The target is ribonuclease VapC from Actinomycetota. Its binding site is mostly helical, with nonpolar side chains set among charged ones.

Target sequence: MGGHEARTTGHARRSRDVTLDRALLDTAVFVYAVGADHPYRDPCRALLDPDALDAYGGEASVQAIQELLHQRTRRTSDRRAAADTALAMAELCPLHDLTTADLRRGLRLFQQHASLNGRDALHAATALNRGIPTIISPDPDLDHIDGLQRVDPIAAARMLHEP

Starting minibinder, 93 residues: PPPKEGYNPEAARRNRELLRRITAELEALRAEQAKHDVDPAFAFILELLPAAGRFIQRLLDEGEPSAVVDYFLSRDQRILAAYKRAFAGFLAQ

Here is the predicted structure of the unmutated complex.
Amino acid sequence: MGGHEARTTGHARRSRDVTLDRALLDTAVFVYAVGADHPYRDPCRALLDPDALDAYGGEASVQAIQELLHQRTRRTSDRRAAADTALAMAELCPLHDLTTADLRRGLRLFQQHASLNGRDALHAATALNRGIPTIISPDPDLDHIDGLQRVDPIAAARMLHEP
Amino acid sequence: PPPKEGYNPEAARRNRELLRRITAELEALRAEQAKHDVDPAFAFILELLPAAGRFIQRLLDEGEPSAVVDYFLSRDQRILAAYKRAFAGFLAQ
Repeated sequence: MGGHEARTTGHARRSRDVTLDRALLDTAVFVYAVGADHPYRDPCRALLDPDALDAYGGEASVQAIQELLHQRTRRTSDRRAAADTALAMAELCPLHDLTTADLRRGLRLFQQHASLNGRDALHAATALNRGIPTIISPDPDLDHIDGLQRVDPIAAARMLHEP
Repeated sequence: PPPKEGYNPEAARRNRELLRRITAELEALRAEQAKHDVDPAFAFILELLPAAGRFIQRLLDEGEPSAVVDYFLSRDQRILAAYKRAFAGFLAQ
């Protein structure tokens, strides 16, 4: 909890000052960013901008990259291109391993939340086990998990930039 | 503004030169990519690097610690390497 910058003594706030403080990006952010035109594409691309990633503290999991690989393989039927895309996306931000502790917590979340699928339960567990307070996801099934706030990708992108 | 603690002028000069080289390589790669009908995912990867370069230039101009600049330059180099592997793979099909 080291020093913080004083912002009240006559200094203008920078326009890229964001309220997010570490956020886990679910698979959908990567899928929309690399995919066809869609209302989520440009917001997700903005969230993957390297300057933005550093500013809000964007992080991801190896699970998200594995899920991206699967989705791209199905969409393109091109194993080489799918793997190359996944590898490039894996370099954008800190990437968390999936651990046995994540699995155990994810299974408990799955049991506790009737609408939560197994993949989302593991994403939620990954965030919770690392003290990451936010998950960026379009899936409202990640709402109402104690200790975790879901932010929609469009809302998250708006929080990065003023129009 | 005065340099921050951890600023090293020799490292900053080397990093400015490296950034210039990366920027020139990006311009060449964009020109080469434009000759092809590439997968949108592949094109998006190349679009990430100009914004990253502007960010690093700002860090250098503000006299940020050289280790911080090194970190972001290293990330940009890894993204660039991944792009080049993907593009080579695209051309091989």

All structures here are computer models, and every effect on binding is predicted from them rather than measured. Each trial alters the parent sequence, the best binder up to that point.

## Trial 1: position 86

What happens on changing alanine 86 to arginine? Predicted affinity falls, and the parent sequence stays. Ala86, in the binder's third helix, rests against target Asp84. Arginine might seem a natural partner for that acid, but the variant cannot be placed reliably, so contacts offer no explanation.

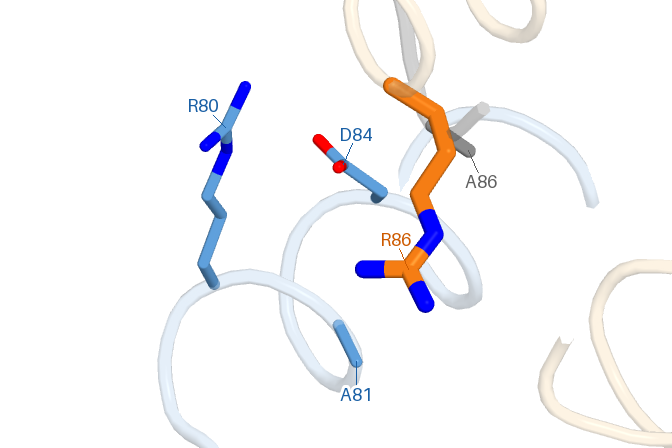
Alanine 86 (gray) to arginine (orange), with target Arg80, Ala81 and Asp84 in blue. Throughout, dashed lines are the polar contacts of just the one model drawn; the text goes by what most predictions agree on, which may be fewer bonds.

## Trial 2: position 42

How does phenylalanine 42 to methionine fare? It is predicted to stabilize the complex and is carried forward. Neither side chain at this second-helix position touches the target consistently, leaving the gain unexplained.

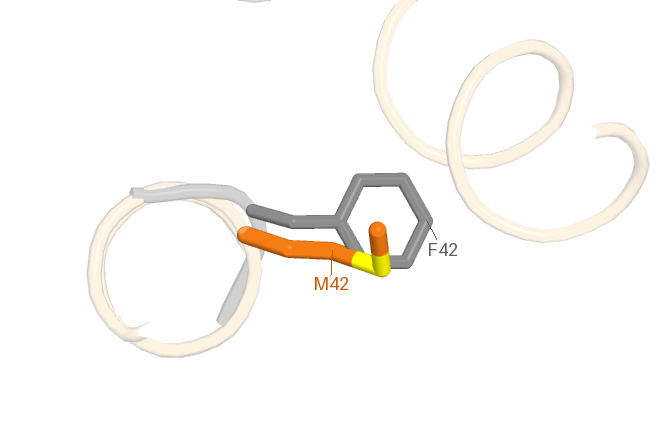
Phenylalanine 42 to methionine, with no target residue near enough to draw.

## Trial 3: position 78

What follows from arginine 78 to alanine? Predicted affinity is about level, and the change is not adopted. Arg78, in the third helix, forms a salt bridge with target Glu91. Alanine still touches Glu91 without pairing charges, suggesting that the bridge adds little.

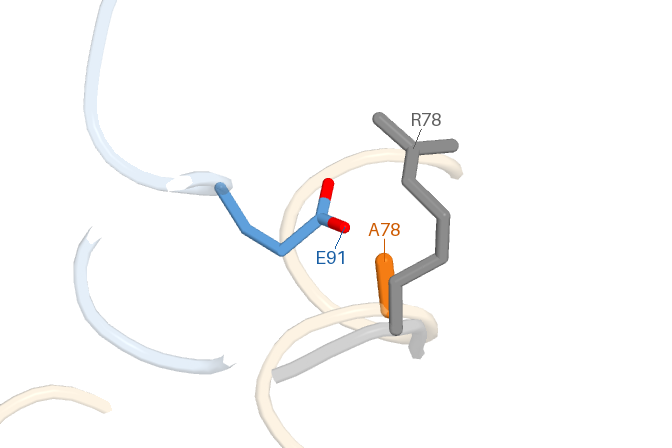
Arginine 78 to alanine, beside target Glu91.

## Trial 4: position 48

What does leucine 48 to histidine do? It is predicted to be very damaging and is discarded. The binder's Leu48, in the second helix, lies against target Leu92, whereas histidine only grazes target Arg45, Asp49 and Pro50. A polar ring is probably a poor substitute in this hydrophobic contact.

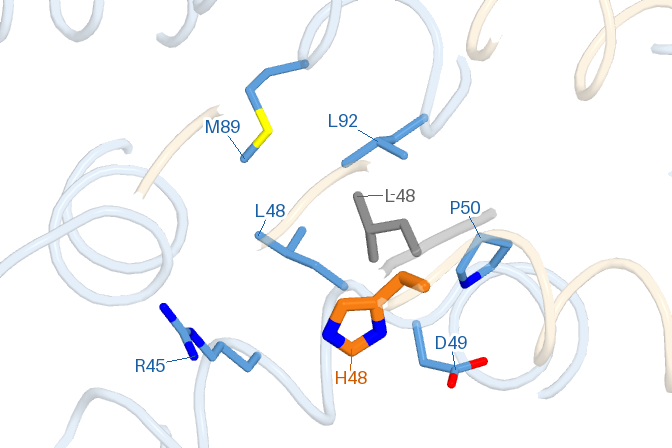
Leucine 48 to histidine, with target Arg45, Asp49, Pro50 and Leu92.

## Trial 5: position 40

How does the complex respond to proline 40 to lysine? The predicted loss is large, so proline stays. Pro40 begins the second helix, brushing target Val34, Gly35 and Arg45. The variant's placement is uncertain; perhaps proline's rigidity shapes the helix start, or lysine's charge is unwelcome near Arg45.

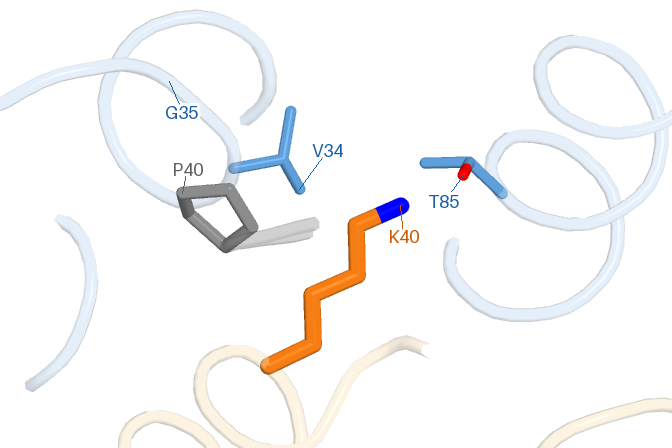
Proline 40 to lysine, laid onto the parent's pose, with target Val34, Gly35 and Thr85.

## Trial 6: position 78

What about arginine 78 to lysine? The change is predicted to be harmless but no better, and arginine remains. Lysine touches target Glu91 without the salt bridge, while binder Ile45 picks up target Thr85. Again the bridge looks dispensable.

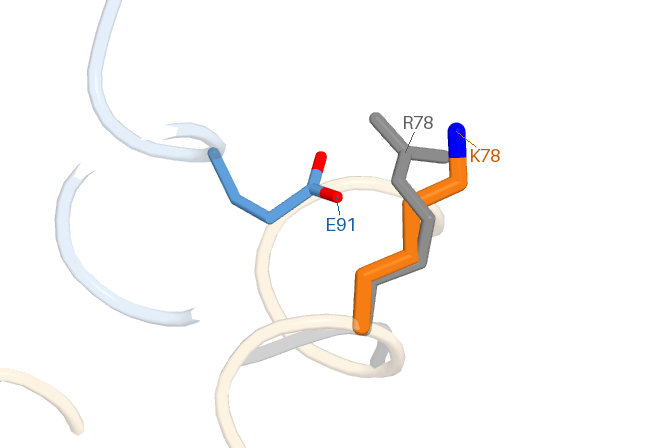
Arginine 78 to lysine, beside target Glu91.

## Trial 7: position 39

Where does aspartate 39 to phenylalanine lead? It is predicted to destabilize the complex and is dropped. This loop residue trades a salt bridge with target Arg72 for contact with target Ala81. Binder Glu47 gains a salt bridge to target Arg45, and binder Ala86 a backbone hydrogen bond to target Asp84, but these apparently fail to compensate.

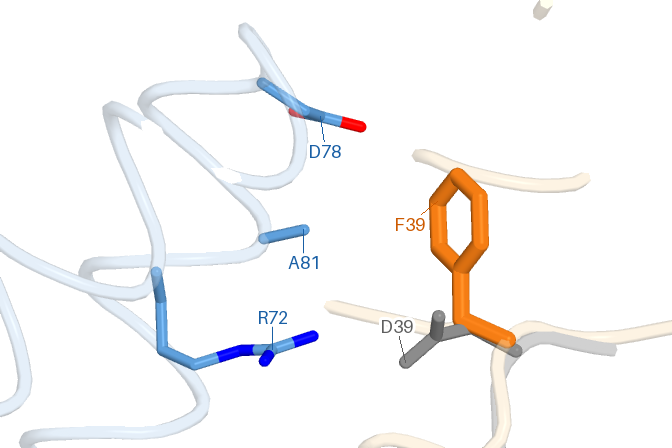
Aspartate 39 to phenylalanine, with target Arg72, Asp78 and Ala81.

## Trial 8: positions 55 and 74

What comes of pairing phenylalanine 55 to leucine with serine 74 to alanine? Predicted affinity rises, and both join the parent sequence. In the second helix, Phe55 meets target Asp51 and Asp54; leucine keeps only Asp51, while binder Ala51 reaches target Pro50. Position 74, in the third helix, has no lasting target contact either way. A smaller residue 55 may allow closer approach, and alanine may steady its helix, but neither effect is isolated.

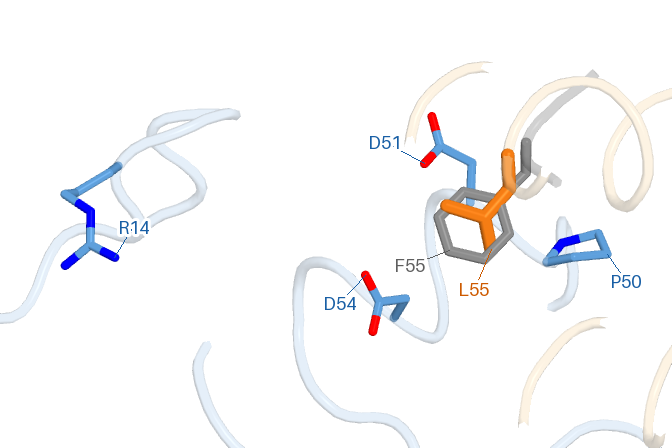
Phenylalanine 55 to leucine, with target Arg14, Pro50, Asp51 and Asp54.

## Trial 9: position 86

How does alanine 86 to leucine turn out? It is predicted to be advantageous and is kept. Leucine retains the contact with target Asp84 and extends to Ala81. Binder Pro40 gains a backbone hydrogen bond to target Arg45, and binder Ile45 and Leu55 meet target Thr85 and Pro50, respectively. Given the arginine result, extra bulk here seems useful when it is nonpolar.

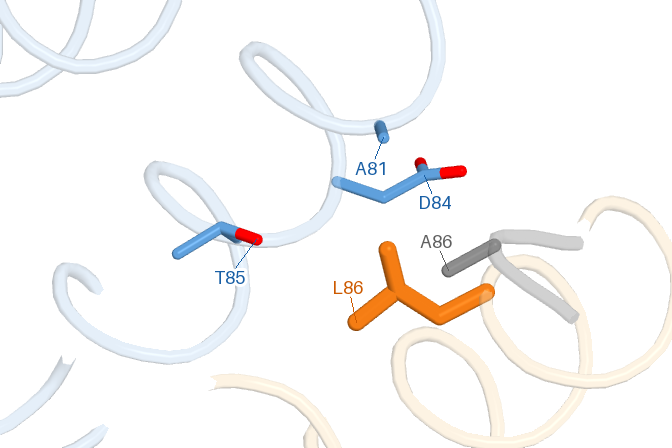
Alanine 86 to leucine, with target Ala81, Asp84 and Thr85.

## Trial 10: positions 44, 82 and 85

What results from phenylalanine 44 to isoleucine, alanine 82 to leucine and arginine 85 to histidine? Predicted affinity falls steeply, and none is retained. Phe44, in the second helix, nestles among target Ala33, Arg45, Leu48 and Met89; isoleucine reaches only Val34 and Arg45. In the third helix, Leu82 adds target Leu87 to its Ala88 contact, while His85 replaces a salt bridge to target Asp84 with hydrogen bonds to Arg80 and Asp84. Losing the phenyl ring is a plausible cause, though any of these changes could contribute.

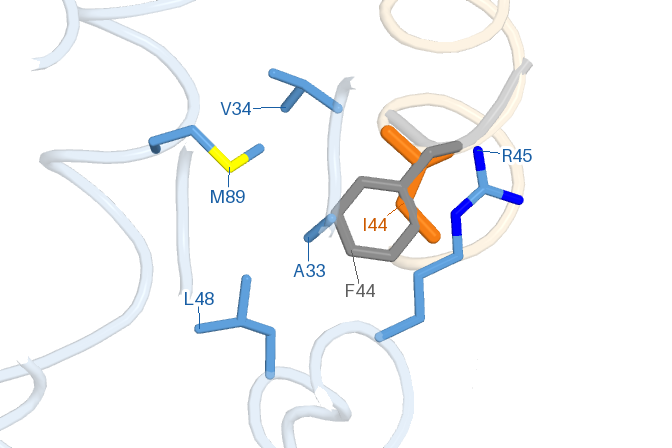
Phenylalanine 44 to isoleucine, with target Ala33, Val34, Arg45, Leu48 and Met89.

## Trial 11: positions 59, 64 and 75

How do leucine 59 to asparagine, glutamate 64 to valine and arginine 75 to asparagine fare? Together they are predicted to be very harmful and are set aside. Arg75, in the third helix, pairs with target Asp54, lies against Glu91 and Leu92, and hydrogen-bonds to the latter's backbone. Binder Glu64 merely skims target Ala12, and Leu59 has no regular partner. None of the replacements holds a target contact, and the binder shifts. Losing arginine's reach and charge may matter most.

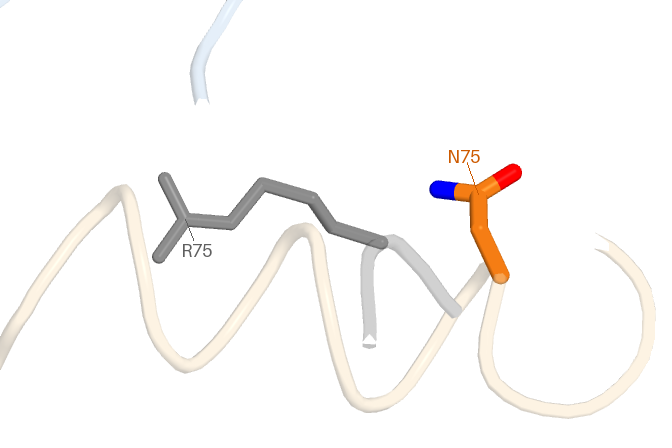
Arginine 75 to asparagine, with the old binder laid onto the new pose and no target residue near enough to draw.

## Trial 12: positions 48 and 64

What is the effect of leucine 48 to alanine with glutamate 64 to aspartate? A large predicted loss leaves the parent sequence in place. Ala48 gives up target Leu92 and scarcely reaches Pro50, while loop residue 64 loses its faint touch on target Ala12. Alongside the histidine result, this suggests that position 48 needs nonpolar bulk.

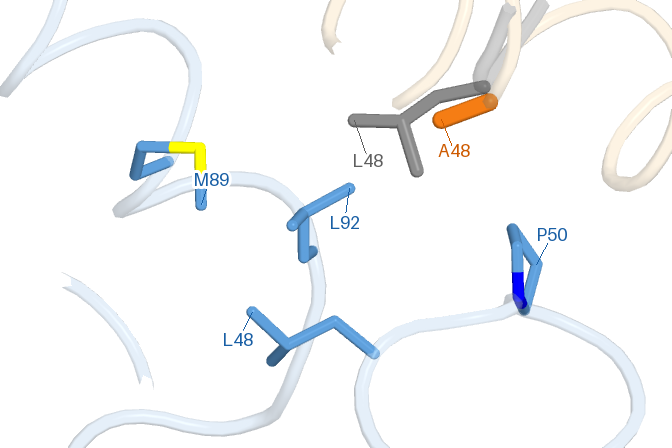
Leucine 48 to alanine, with target Leu48, Pro50, Met89 and Leu92.

## Trial 13: position 58

What does arginine 58 to leucine bring? It is predicted to be tolerated, with no clear gain, and is not kept. A second-helix salt bridge to target Asp51 disappears, as do the contacts of binder Leu55 with target Pro50 and binder Phe72 with target Asp54. None appears essential.

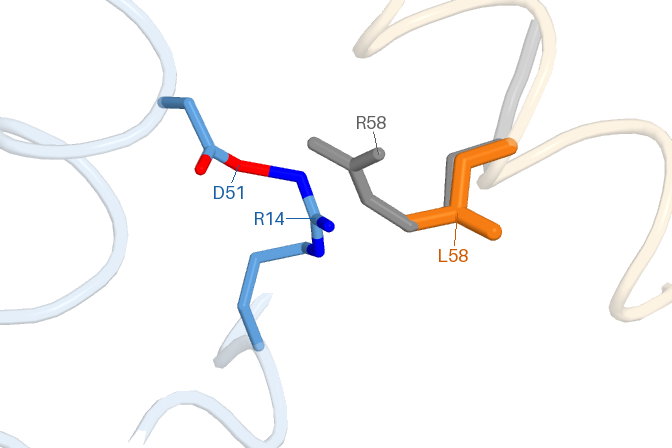
Arginine 58 to leucine, with target Arg14 and Asp51.

## Trial 14: positions 44 and 93

What happens with phenylalanine 44 to alanine plus glutamine 93 to valine? The pair is predicted to destabilize the complex greatly and is rejected. Ala44 touches only target Val34, the binder's last residue loses its hydrogen bond to target Asp78, and the binder moves. Suspicion again falls on removing the ring, although that change is not tested alone.

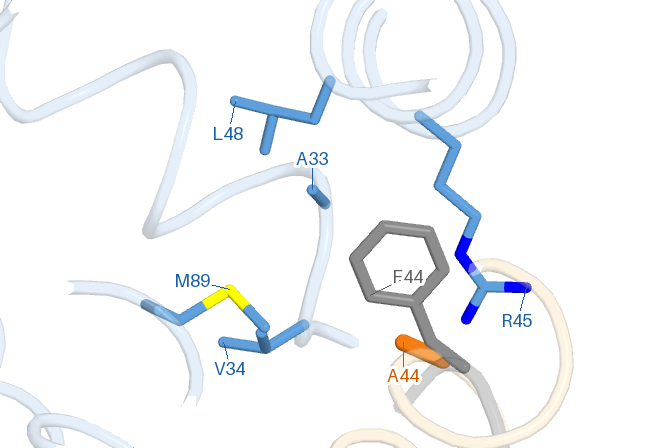
Phenylalanine 44 to alanine, with target Ala33, Val34, Arg45, Leu48 and Met89.

## Trial 15: positions 4, 59 and 86

What follows from lysine 4 to histidine, leucine 59 to tryptophan and leucine 86 to isoleucine? The set is predicted to be helpful and is carried forward. Trp59, in the second helix, reaches target Arg7, which leucine does not. Binder Tyr71 gains target Gly3, binder Phe72 switches from target Asp54 to Arg7, and binder Arg75 releases target Leu92. Ile86 keeps target Ala81 and Asp84, while binder loop residue 4 still lacks a steady partner. Aromatic rings often sit well against arginine, which may explain the gain, but credit belongs to the set.

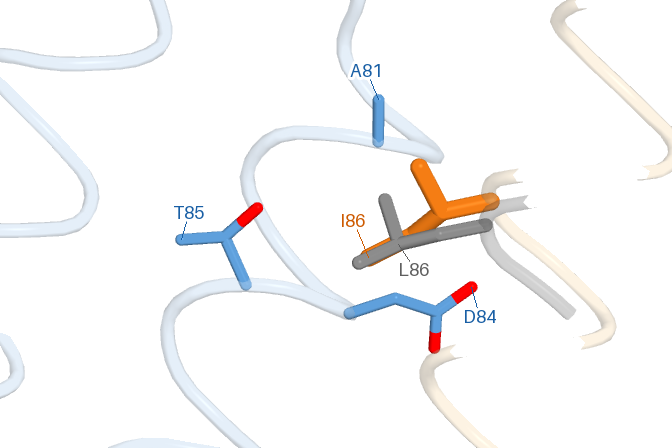
Leucine 86 to isoleucine, with target Ala81, Asp84 and Thr85.

## Trial 16: positions 68, 82 and 86

How do valine 68 to isoleucine, alanine 82 to serine and isoleucine 86 to threonine turn out? Predicted affinity falls sharply, and these third-helix changes are dropped. Residue 68 leaves target Arg7 and just brushes Gly3. Ser82 still meets target Asp84, but Thr86 only grazes Ala81 and Asp84. Looser packing and added polarity may share the blame.

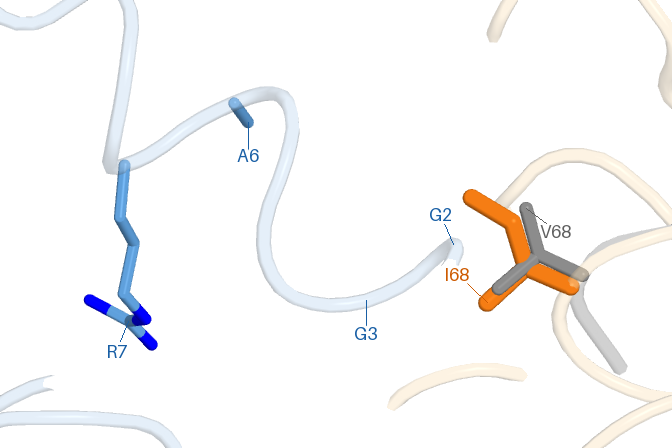
Valine 68 to isoleucine, with target Gly2, Gly3, Ala6 and Arg7.

## What the predictions favor

The best design comes from trial 15, with a large predicted gain over the start. It carries His4, Met42, Leu55, Trp59, Ala74 and Ile86.

Final sequence: PPPHEGYNPEAARRNRELLRRITAELEALRAEQAKHDVDPAMAFILELLPAAGRLIQRWLDEGEPSAVVDYFLARDQRILAAYKRIFAGFLAQ

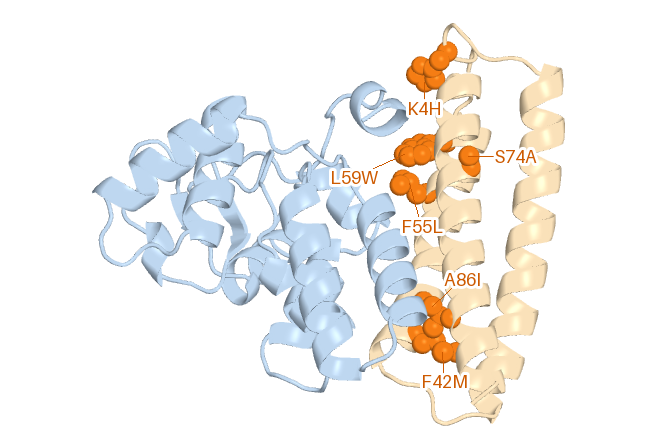
The final complex, with the target pale blue, the binder pale orange and side chains that differ from the start as orange spheres.

The predictions favor a nonpolar face on the binder's second helix: an aromatic ring at 44 against target Ala33, Arg45, Leu48 and Met89, and leucine at 48 against target Leu92. Leading into that helix, they prefer Asp39, paired with target Arg72, and Pro40. On the third helix, leucine or isoleucine at 86 suits target Ala81 and Asp84. Support for binder Leu55, Trp59 and Arg75 comes only from combined changes.

The salt bridges from binder positions 58 and 78 each appear optional. The models disfavor lysine at 40, phenylalanine at 39, histidine at 48 and arginine at 86, and probably also smaller side chains at 44 or 48.